# Reading a nanobody interface, mutation by mutation

Our target is a cytoplasmic protein from bacteria, possibly a single domain of it. The site combines a helical patch near its N terminus, a short loop and a neighbouring stretch of β-strand.

Target sequence: MFVNWALAQVTASEDPLIIEPTHYKVRFENDRVRVLEGFDAPGEKIAMHGHPDTLMVVLSPFKRKLTLGNGRIIETESKPGDVRWMPKQSHAGENIGDTETRALFIEFKQPAR

The binder is a nanobody of 122 residues, and it starts as: EVQLLESGGGEVQPGGSLRLSCAASGFTLSNVYVSWYRQAPGKQREWVSTILDDGEKLYAESVKGRFTISRDNAKNTLYLQMSSLRAEDTAVYYCAKLDYYPGDRRLNSVSWGQGTLVTVKP

Folding the sequences together gives this model.
């Protein structure tokens, strides 16, 4: 049942659950938010996918290379407990560290008025 | 019991066509995500195409215009029509079902078929 795609504020073709179904788990969902847990092992790559406005909560130490939709490359290093605002964006990712990525993505739904 | 049985793979020349089938049992195709993915030798599995319950068809950019997903609800079978095949389309193709239960403590999961090999000759 795909009842939540209109509320996730990305198109279905960008949805990480479709693009990378083995790297995301749904931890919570209602009509206002969807919480995904995202994870990958060192050296793994995550194909280009989209996120709506999202609050990211870091659960593990990790280092990532992100390739944004415009081709810009960003490297980040994160510690458990870090919290970051992620405006709506598309990106691909790679775990370039030596520990597993694990983070929560609290995706905000904004129905049209 | 959920089962997904892919068939229709084989060898083709560049520019050729193949039609893949995925016979589903233990669930109804029109009620869930059922999609095609592929995995080339030495590479991670990648998303190819999805058909939604309302009939909307989604494609990865690399296959758009060359592949067509469809389903036959009476036969509970998903199809992938591939045309204008290229060497980079060589992969094992998988049909997959995504279980997704909003508001339930159970985690989402994916059920995979065994795959069917498509080889596009150099």
């Amino acid at each position: 049942m795909f009842v939540n795609w209109a509320l996730a504020q990305v198109t279905a073709s960008e949805d990480p659950l479709i693009i990378e179904p083995t790297h995301y788990k749904v931890r919570f969902e209602n009509d206002r938010v969807r919480v995904l847990e995202g994870f990958d092992a060192p050296g793994e790559k995550i194909a280009m996918h989209g996120h709506p406005d999202t609050l990211m909560v870091v659960l593990s130490p990790f280092k990532r290379k992100l390739t944004l939709g415009n081709g810009r490359i960003i490297e980040t290093e994160s510690k458990p407990g870090d919290v970051r605002w992620m405006p709506k964006q598309s990106h691909a990712g790679e775990n370039i560290g030596d520990t597993e990525t694990r983070a929560l993505f609290i995706e905000f739904k904004q129905p049209a008025r | 019991e959920v089962q997904l049985l892919e068939s229709g793979g084989g060898e083709v020349q560049p520019g050729g066509s193949l039609r893949l089938s995925c016979a589903a049992s233990g669930f109804t195709l029109s009620n869930v995500y059922v999609s095609w993915y592929r995995q080339a030798p030495g590479k991670q599995r990648e998303w190819v195409s999805t058909i939604l319950d309302d009939g909307e068809k989604l494609y990865a950019e690399s296959v758009k215009g060359r592949f067509t997903i469809s389903r036959d609800n009476a036969k509970n079978t998903l199809y992938l029509q591939m045309s204008s095949l290229r060497a980079e389309d060589t992969a094992v193709y998988y049909c997959a079902k995504l279980d997704y239960y909003p508001g339930d403590r159970r985690l989402n999961s994916v059920s995979w078929g065994q795959g069917t090999l498509v080889t596009v000759k150099p």

Numbering runs sequentially along each chain and follows no antibody scheme. However plausible they look, the structures and binding effects here are all computed, and none has been measured.

In the starting model, the binder's Y33, W47, L52 and L58 cover the helical patch, while its Y37, V110 and W112 gather around target P21. From the binder's CDR3 loop, Y100 hydrogen-bonds to target E29, and N108 to the backbone of target Y24 and V26. Each step mutates the best binder so far, which we call the template.

## CDR3 along the target's strand

Does the R106Y variant gain or lose affinity compared with the starting design? It is predicted to gain affinity. The arginine has no lasting partner, whereas the tyrosine lies against target K25, R27 and E37 and hydrogen-bonds to E37. Binder L98 also picks up a contact with target P21. A neutral ring probably suits the long stems of lysine and arginine better than another positive charge does. This variant becomes the template.

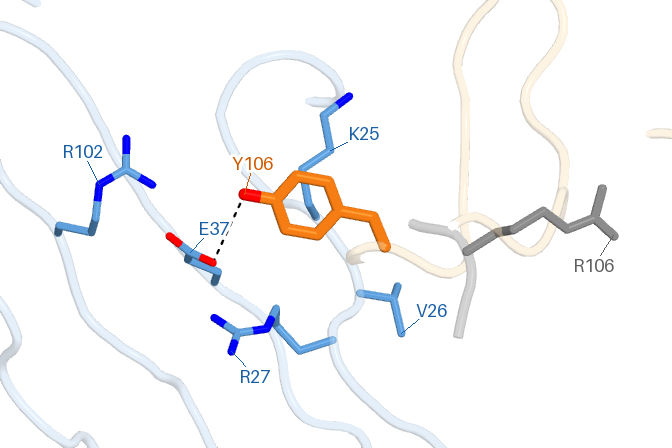
R106Y near target K25, R27 and E37, with the old side chain in gray, the new one in orange and target residues in blue. Each close-up shows one of several predicted models, with close polar atoms joined by dashes; the text counts only contacts that most of the models share.

How would you characterise the effect of Y106I? Strongly unfavourable: predicted binding suffers badly, and we keep the tyrosine. The variant cannot be placed on the target with confidence, so we can reason only from the old contacts. Isoleucine is hydrophobic, but it has neither a flat ring nor a hydroxyl to offer target E37.

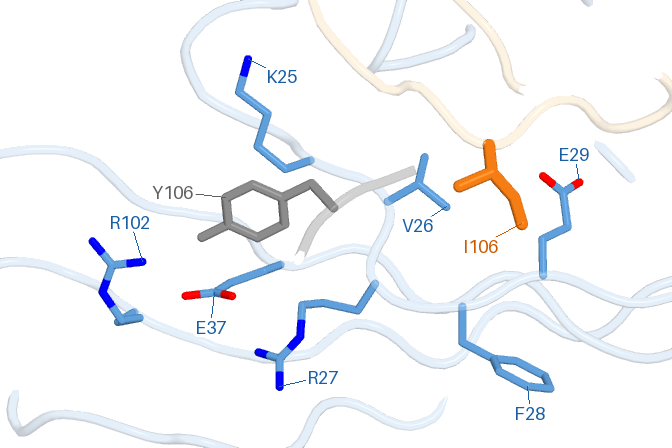
Y106I with target K25, R27 and E37.

True or false: Y106A would outperform the template? False, it is predicted to underperform by a wide margin. No reliable binding mode emerges. With the loop arranged as in this template, a methyl group presumably cannot reach the surface that tyrosine covers.

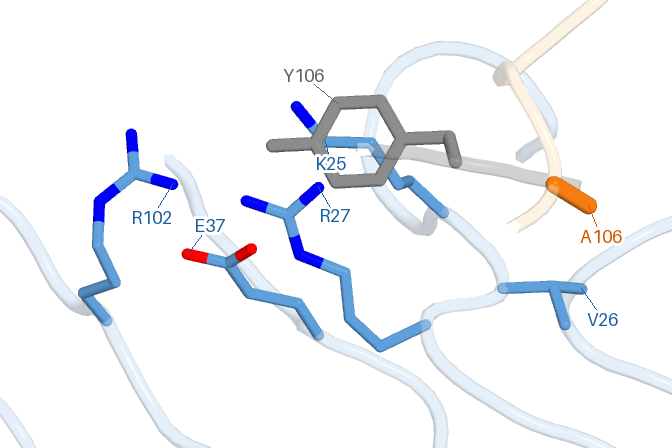
Y106A beside target K25, V26, R27 and E37.

After N108Q, does binding go down? Yes, predicted binding drops steeply, and the position of the nanobody becomes uncertain. In the template, N108 rests against target K25 and V26 and hydrogen-bonds to the V26 backbone. Glutamine carries the same amide one carbon farther out. A strand's backbone has little freedom to adjust, so the extra length probably spoils the fit.

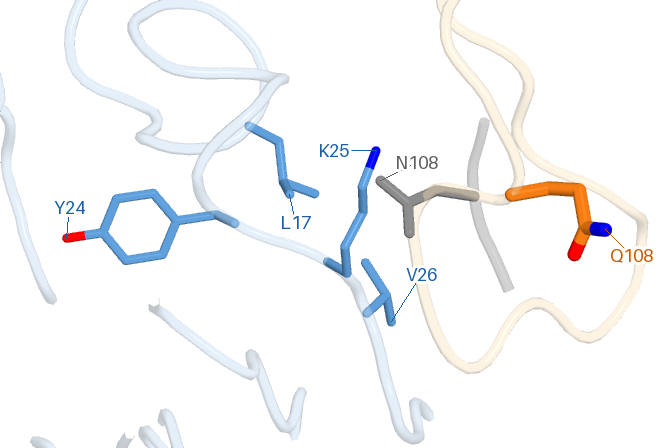
N108Q with target L17, Y24, K25 and V26.

## Around the target's I18 and P21

Does L98F raise binding? It doesn't; it lowers predicted binding, though less drastically than the previous mutation. Leucine touches both target I18 and P21, while phenylalanine keeps only P21. A new contact between binder Y100 and target V3 apparently fails to compensate. The rigid ring seems to fit this spot less well, and L98 stays.

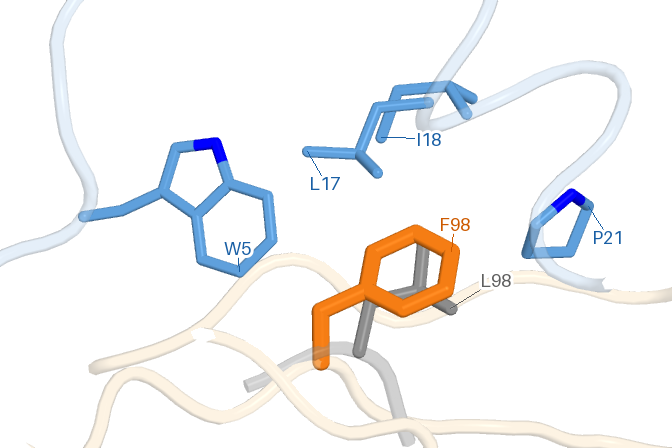
L98F among target W5, L17, I18 and P21.

What do Y33L, L98Y and Y106D together do to the interaction? They loosen it greatly in the prediction, leaving no trustworthy complex. Binder Y33 and L98 both touch target I18 in the template, and both change shape here. Aspartate at 106 would also bring a negative charge toward target E37. Any of these could hurt, and this step cannot separate them.

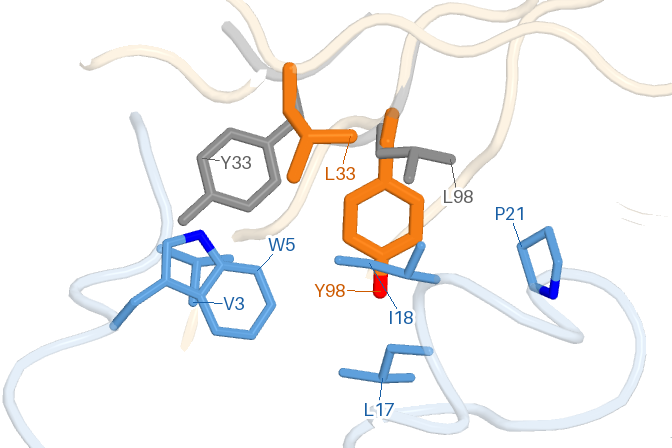
L98Y and Y33L with target W5, I18 and P21.

Does a variant with T50Y and L107E gain or lose affinity? It is predicted to lose a great deal, and its placement is unresolved. Binder T50 only grazes target I18, and there may be no room for a tyrosine. L107 lies across target V26, R27 and F28 and shares a main-chain hydrogen bond with V26. Glutamate could in principle keep that bond, but it would set a charge against hydrophobic side chains.

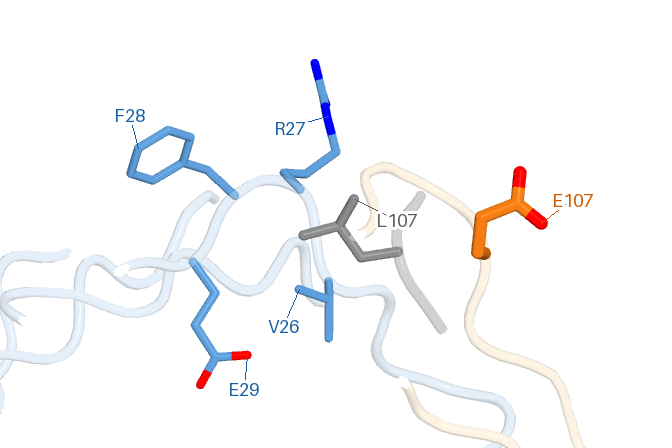
L107E alongside target V26, R27, F28 and E29.

## CDR2 at the helical patch, CDR3 at the strand

What is the effect of combining L58G and Y100I? Very unfavourable: modelled binding suffers, and no dependable pose remains. Glycine removes the side chain that covers target A12 and S13, while isoleucine cannot make the tyrosine's hydrogen bond to target E29. Separate parts of the interface change at once, so we cannot apportion the loss.

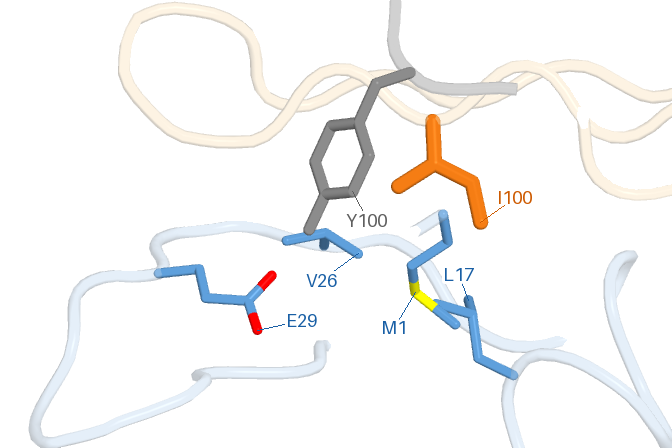
Y100I with target M1, L17, V26 and E29.

True or false: R105E, Y106P and L107D together would beat the template? False, they are predicted to fall far short, with no convincing docked structure. Binder R105 forms a salt bridge with target E37, although it also sits near the like charge of target R27. Glutamate would reverse both relationships. Meanwhile the ring at 106 is gone, and a charge replaces the hydrophobic side chain at 107.

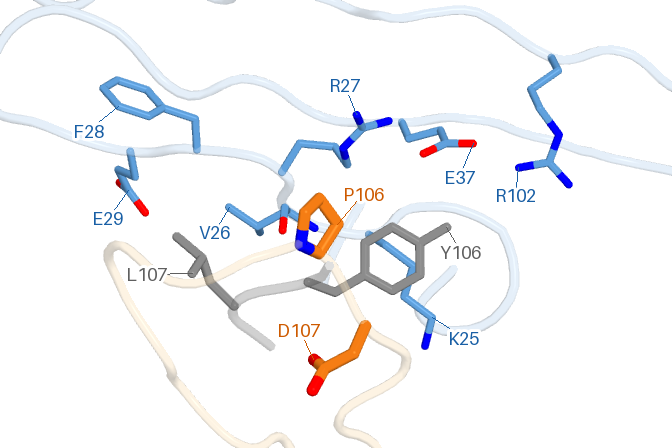
Y106P and L107D with target K25 through E29 and E37.

With L98I, Y106H and V110D, does binding fall? Yes, computed binding falls sharply, and the new contacts cannot be read reliably. Histidine is aromatic but shorter than tyrosine, so it may miss target E37. Binder L98 and V110 both touch target P21, whose nonpolar ring is an unlikely partner for aspartate.

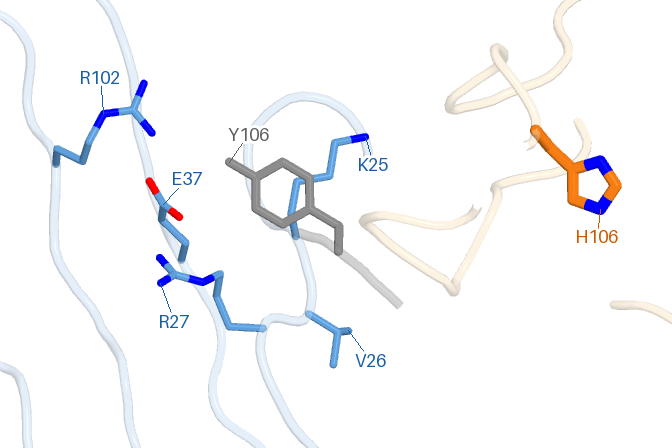
Y106H near target K25, R27 and E37.

Does the pair L58N and R105Q raise binding? It doesn't; predicted binding is much lower, and the model settles on no clear arrangement. Asparagine puts a polar group where leucine meets target A12 and S13. Glutamine would relieve the repulsion from target R27, but it also gives up the salt bridge to target E37.

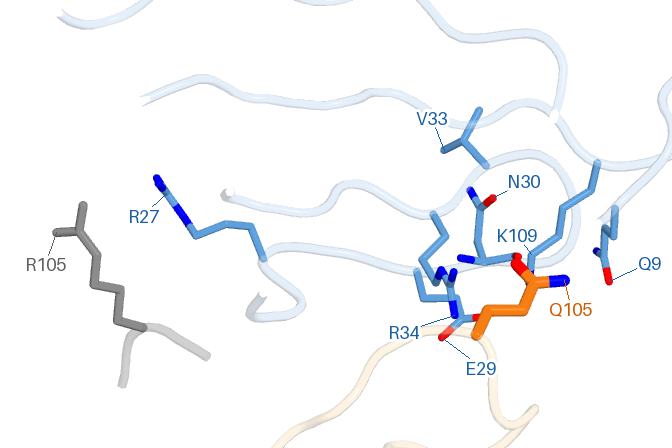
R105Q with target R27, E29, N30 and R34.

What do L58K, L107N and V110L do to the interaction? They are expected to loosen it severely, and the bound geometry is in doubt. The leucines facing target A12 and F28 give way to a charged and a polar residue, while the side chain against target P21 grows. Lost hydrophobic packing is a reasonable guess at the cause.

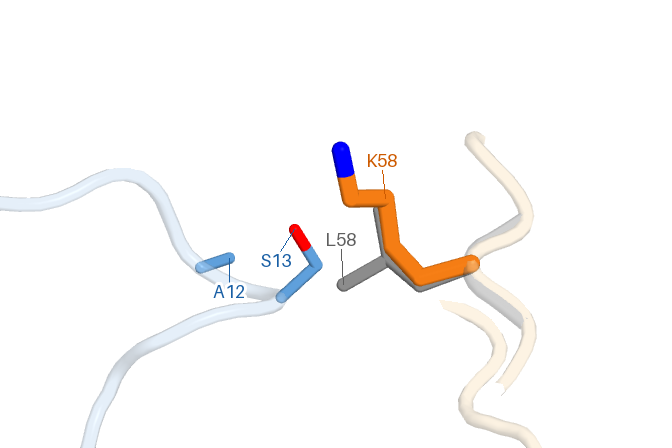
L58K beside target A12 and S13.

Does L58Q on its own gain or lose affinity? It loses heavily in the prediction, and here we can assign the effect to a single position. The variant has no credible pose to inspect, but the leucine's contact with target A12 and S13 seems to need a nonpolar side chain. That may also contribute to the losses in the combinations carrying glycine, asparagine or lysine there.

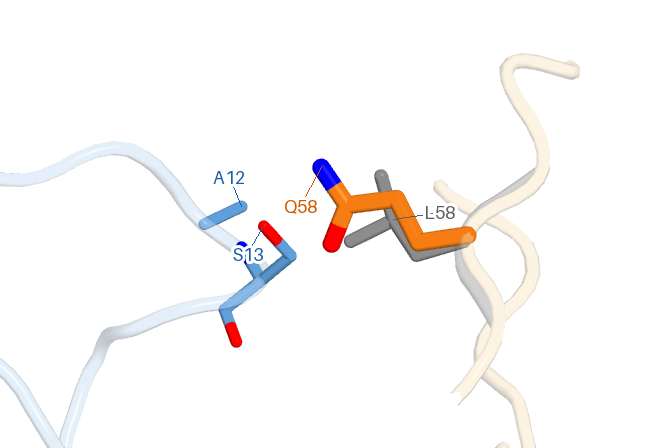
L58Q beside target A12 and S13.

How would you describe the effect of R105E with L107Y? Strongly unfavourable for predicted binding, with no well-defined complex. The charge reversal would turn the salt bridge with target E37 into a repulsion, and tyrosine may be too bulky for the leucine's place on target V26, R27 and F28. The template is still the R106Y variant.

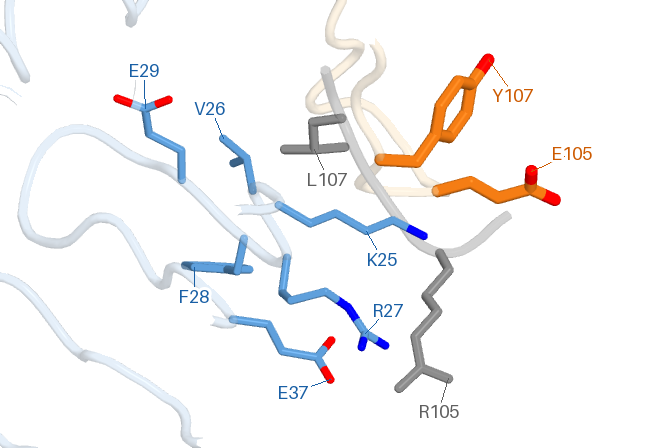
L107Y and R105E with target V26, R27, F28 and E37.

True or false: L58V, Y106P and L107Y together would outperform the template? True, they are predicted to outperform it, and all three pass into the new template. P106 now lies on target V26, R27 and F28, the very residues that L107 covered, while Y107 makes no persistent contact. V58 keeps target S13, binder L52 takes up target A12, and Y100 adds a hydrogen bond to target R34.

The loop appears to have shifted so that position 106 inherits the job of 107. Notice that Y106P and L107Y each appeared earlier in a poorly ranked combination, both times with R105E. The value of a mutation can depend on its neighbours, and none of these three can claim the gain alone.

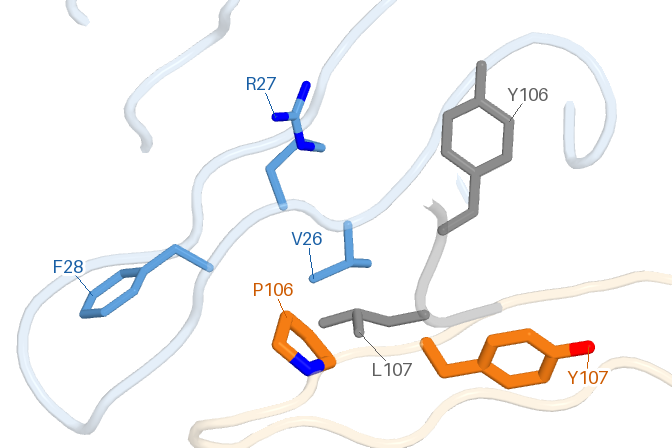
Y106P and L107Y with target V26, R27 and F28.

After P106W and N108I, does binding go down? Yes, it is predicted to go far down. Tryptophan, for all its size, touches only target R27 and gives up V26 and F28. I108 meets target L17 and V26, but cannot make the asparagine's hydrogen bonds to the backbone of target Y24 and V26. Binder Y100 also loses its bond to target R34. Added hydrophobic bulk seems a poor substitute for a close fit to the strand.

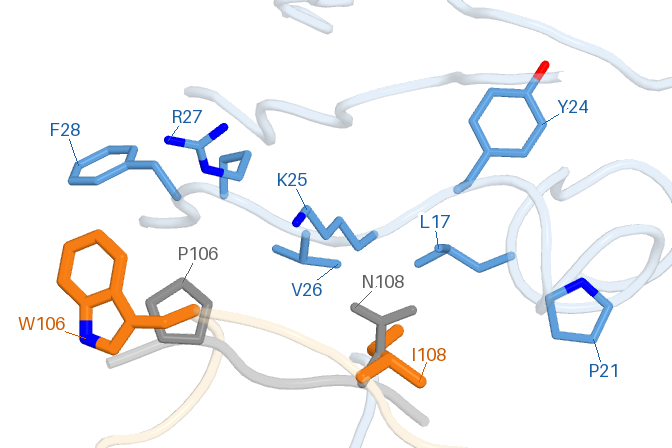
N108I and P106W with target L17 and Y24 through F28.

Do V58I, Y100H and N108D raise binding? They don't; they lower modelled binding greatly. I58 touches both target A12 and S13, so the trouble more likely lies in CDR3. H100 only brushes target L17 and R34, without the tyrosine's hydrogen bonds to E29 and R34. D108, which lacks the amide's hydrogen-bond donor, holds no stable contact. Binder L98, P102 and P106 also lose their contacts with target P21, E29 and V26, respectively. We keep the template.

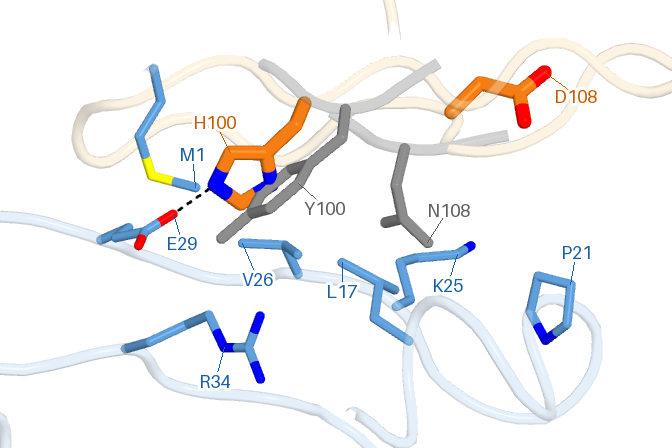
Y100H and N108D with target L17, K25, V26, E29 and R34.

## CDR1 and the middle of CDR3

What do Y33W and P106A do to the interaction? They are predicted to tighten it, and this variant becomes the template. W33 keeps the tyrosine's contact with target I18 and also reaches target W5. A106 stays on target V26 and F28 but lets go of R27. The broader ring plausibly helps, though the mutations are not tested apart. Alanine at 106 fared badly earlier, but it then replaced a long tyrosine, and in the rearranged loop a small side chain seems to be enough.

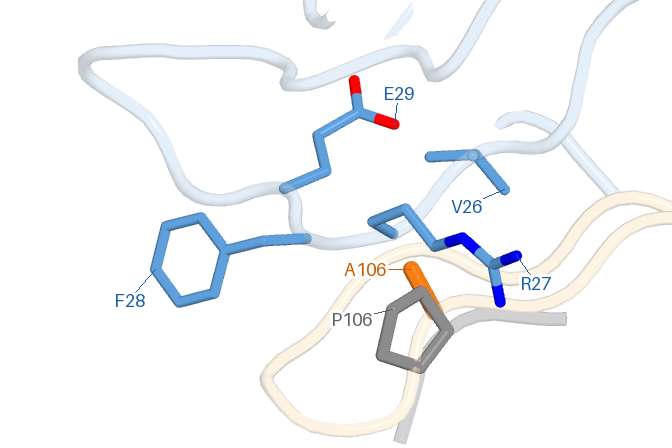
P106A with target V26, R27, F28 and E29.

Does Y101F gain or lose affinity? Neither; predicted affinity is roughly conserved. The tyrosine only skims target M1 and V26, and the phenylalanine has no consistent contact, so the hydroxyl appears to matter little. The template keeps Y101.

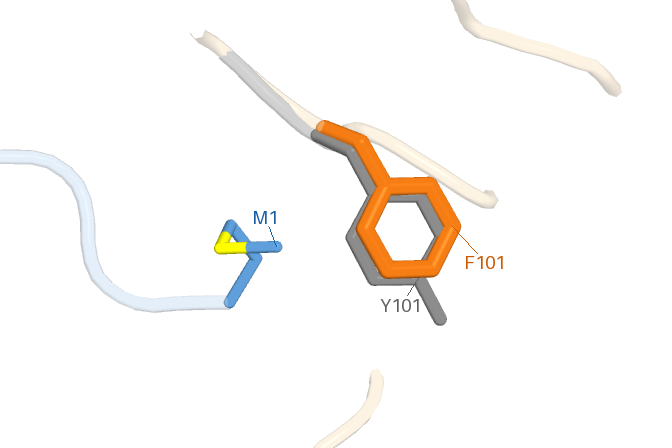
Y101F with target M1.

## The whole interface

The best design overall carries Y33W, L58V, R106A and L107Y relative to the start. It ranks far above the start in predicted binding, and its interface is modelled with confidence.

Its sequence is: EVQLLESGGGEVQPGGSLRLSCAASGFTLSNVWVSWYRQAPGKQREWVSTILDDGEKVYAESVKGRFTISRDNAKNTLYLQMSSLRAEDTAVYYCAKLDYYPGDRAYNSVSWGQGTLVTVKP

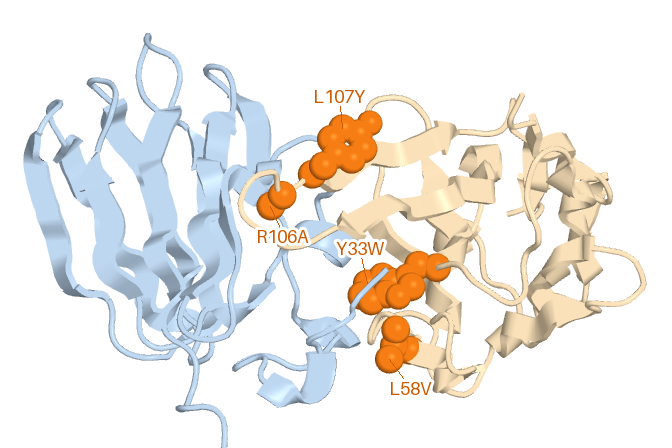
The whole final complex, with the target in pale blue, the binder in pale orange and the side chains that differ from the start as orange spheres.

So what does this target want from a binder? On the helical patch and the adjoining loop, the predictions favour hydrophobic side chains of matching shape: binder W33 across target W5 and I18, and leucine over phenylalanine at 98, between target I18 and P21. At 58 they favour a nonpolar residue such as leucine or valine beside target S13. The binder's Y37, Q44, W47, L52 and W112 also contact the target, but were never varied.

Along the strand, the predictions favour precisely placed hydrogen bonds. Binder N108 engages the backbone of target Y24 and V26, and even glutamine is a poor replacement. Y100 reaches target E29 and R34, though its replacements come only in combinations, and G103 pairs with the backbone of target E29. The preference at 106 depends on context: tyrosine alongside L107, or a compact proline or alanine on target V26 and F28 in the designs carrying V58 and Y107.

The predictions argue against polar residues at 58 and against altering the amide at 108. Less directly, since the evidence comes from combined mutations, they also argue against adding acidic residues to CDR3 or leaving target V26 and F28 without a nonpolar partner.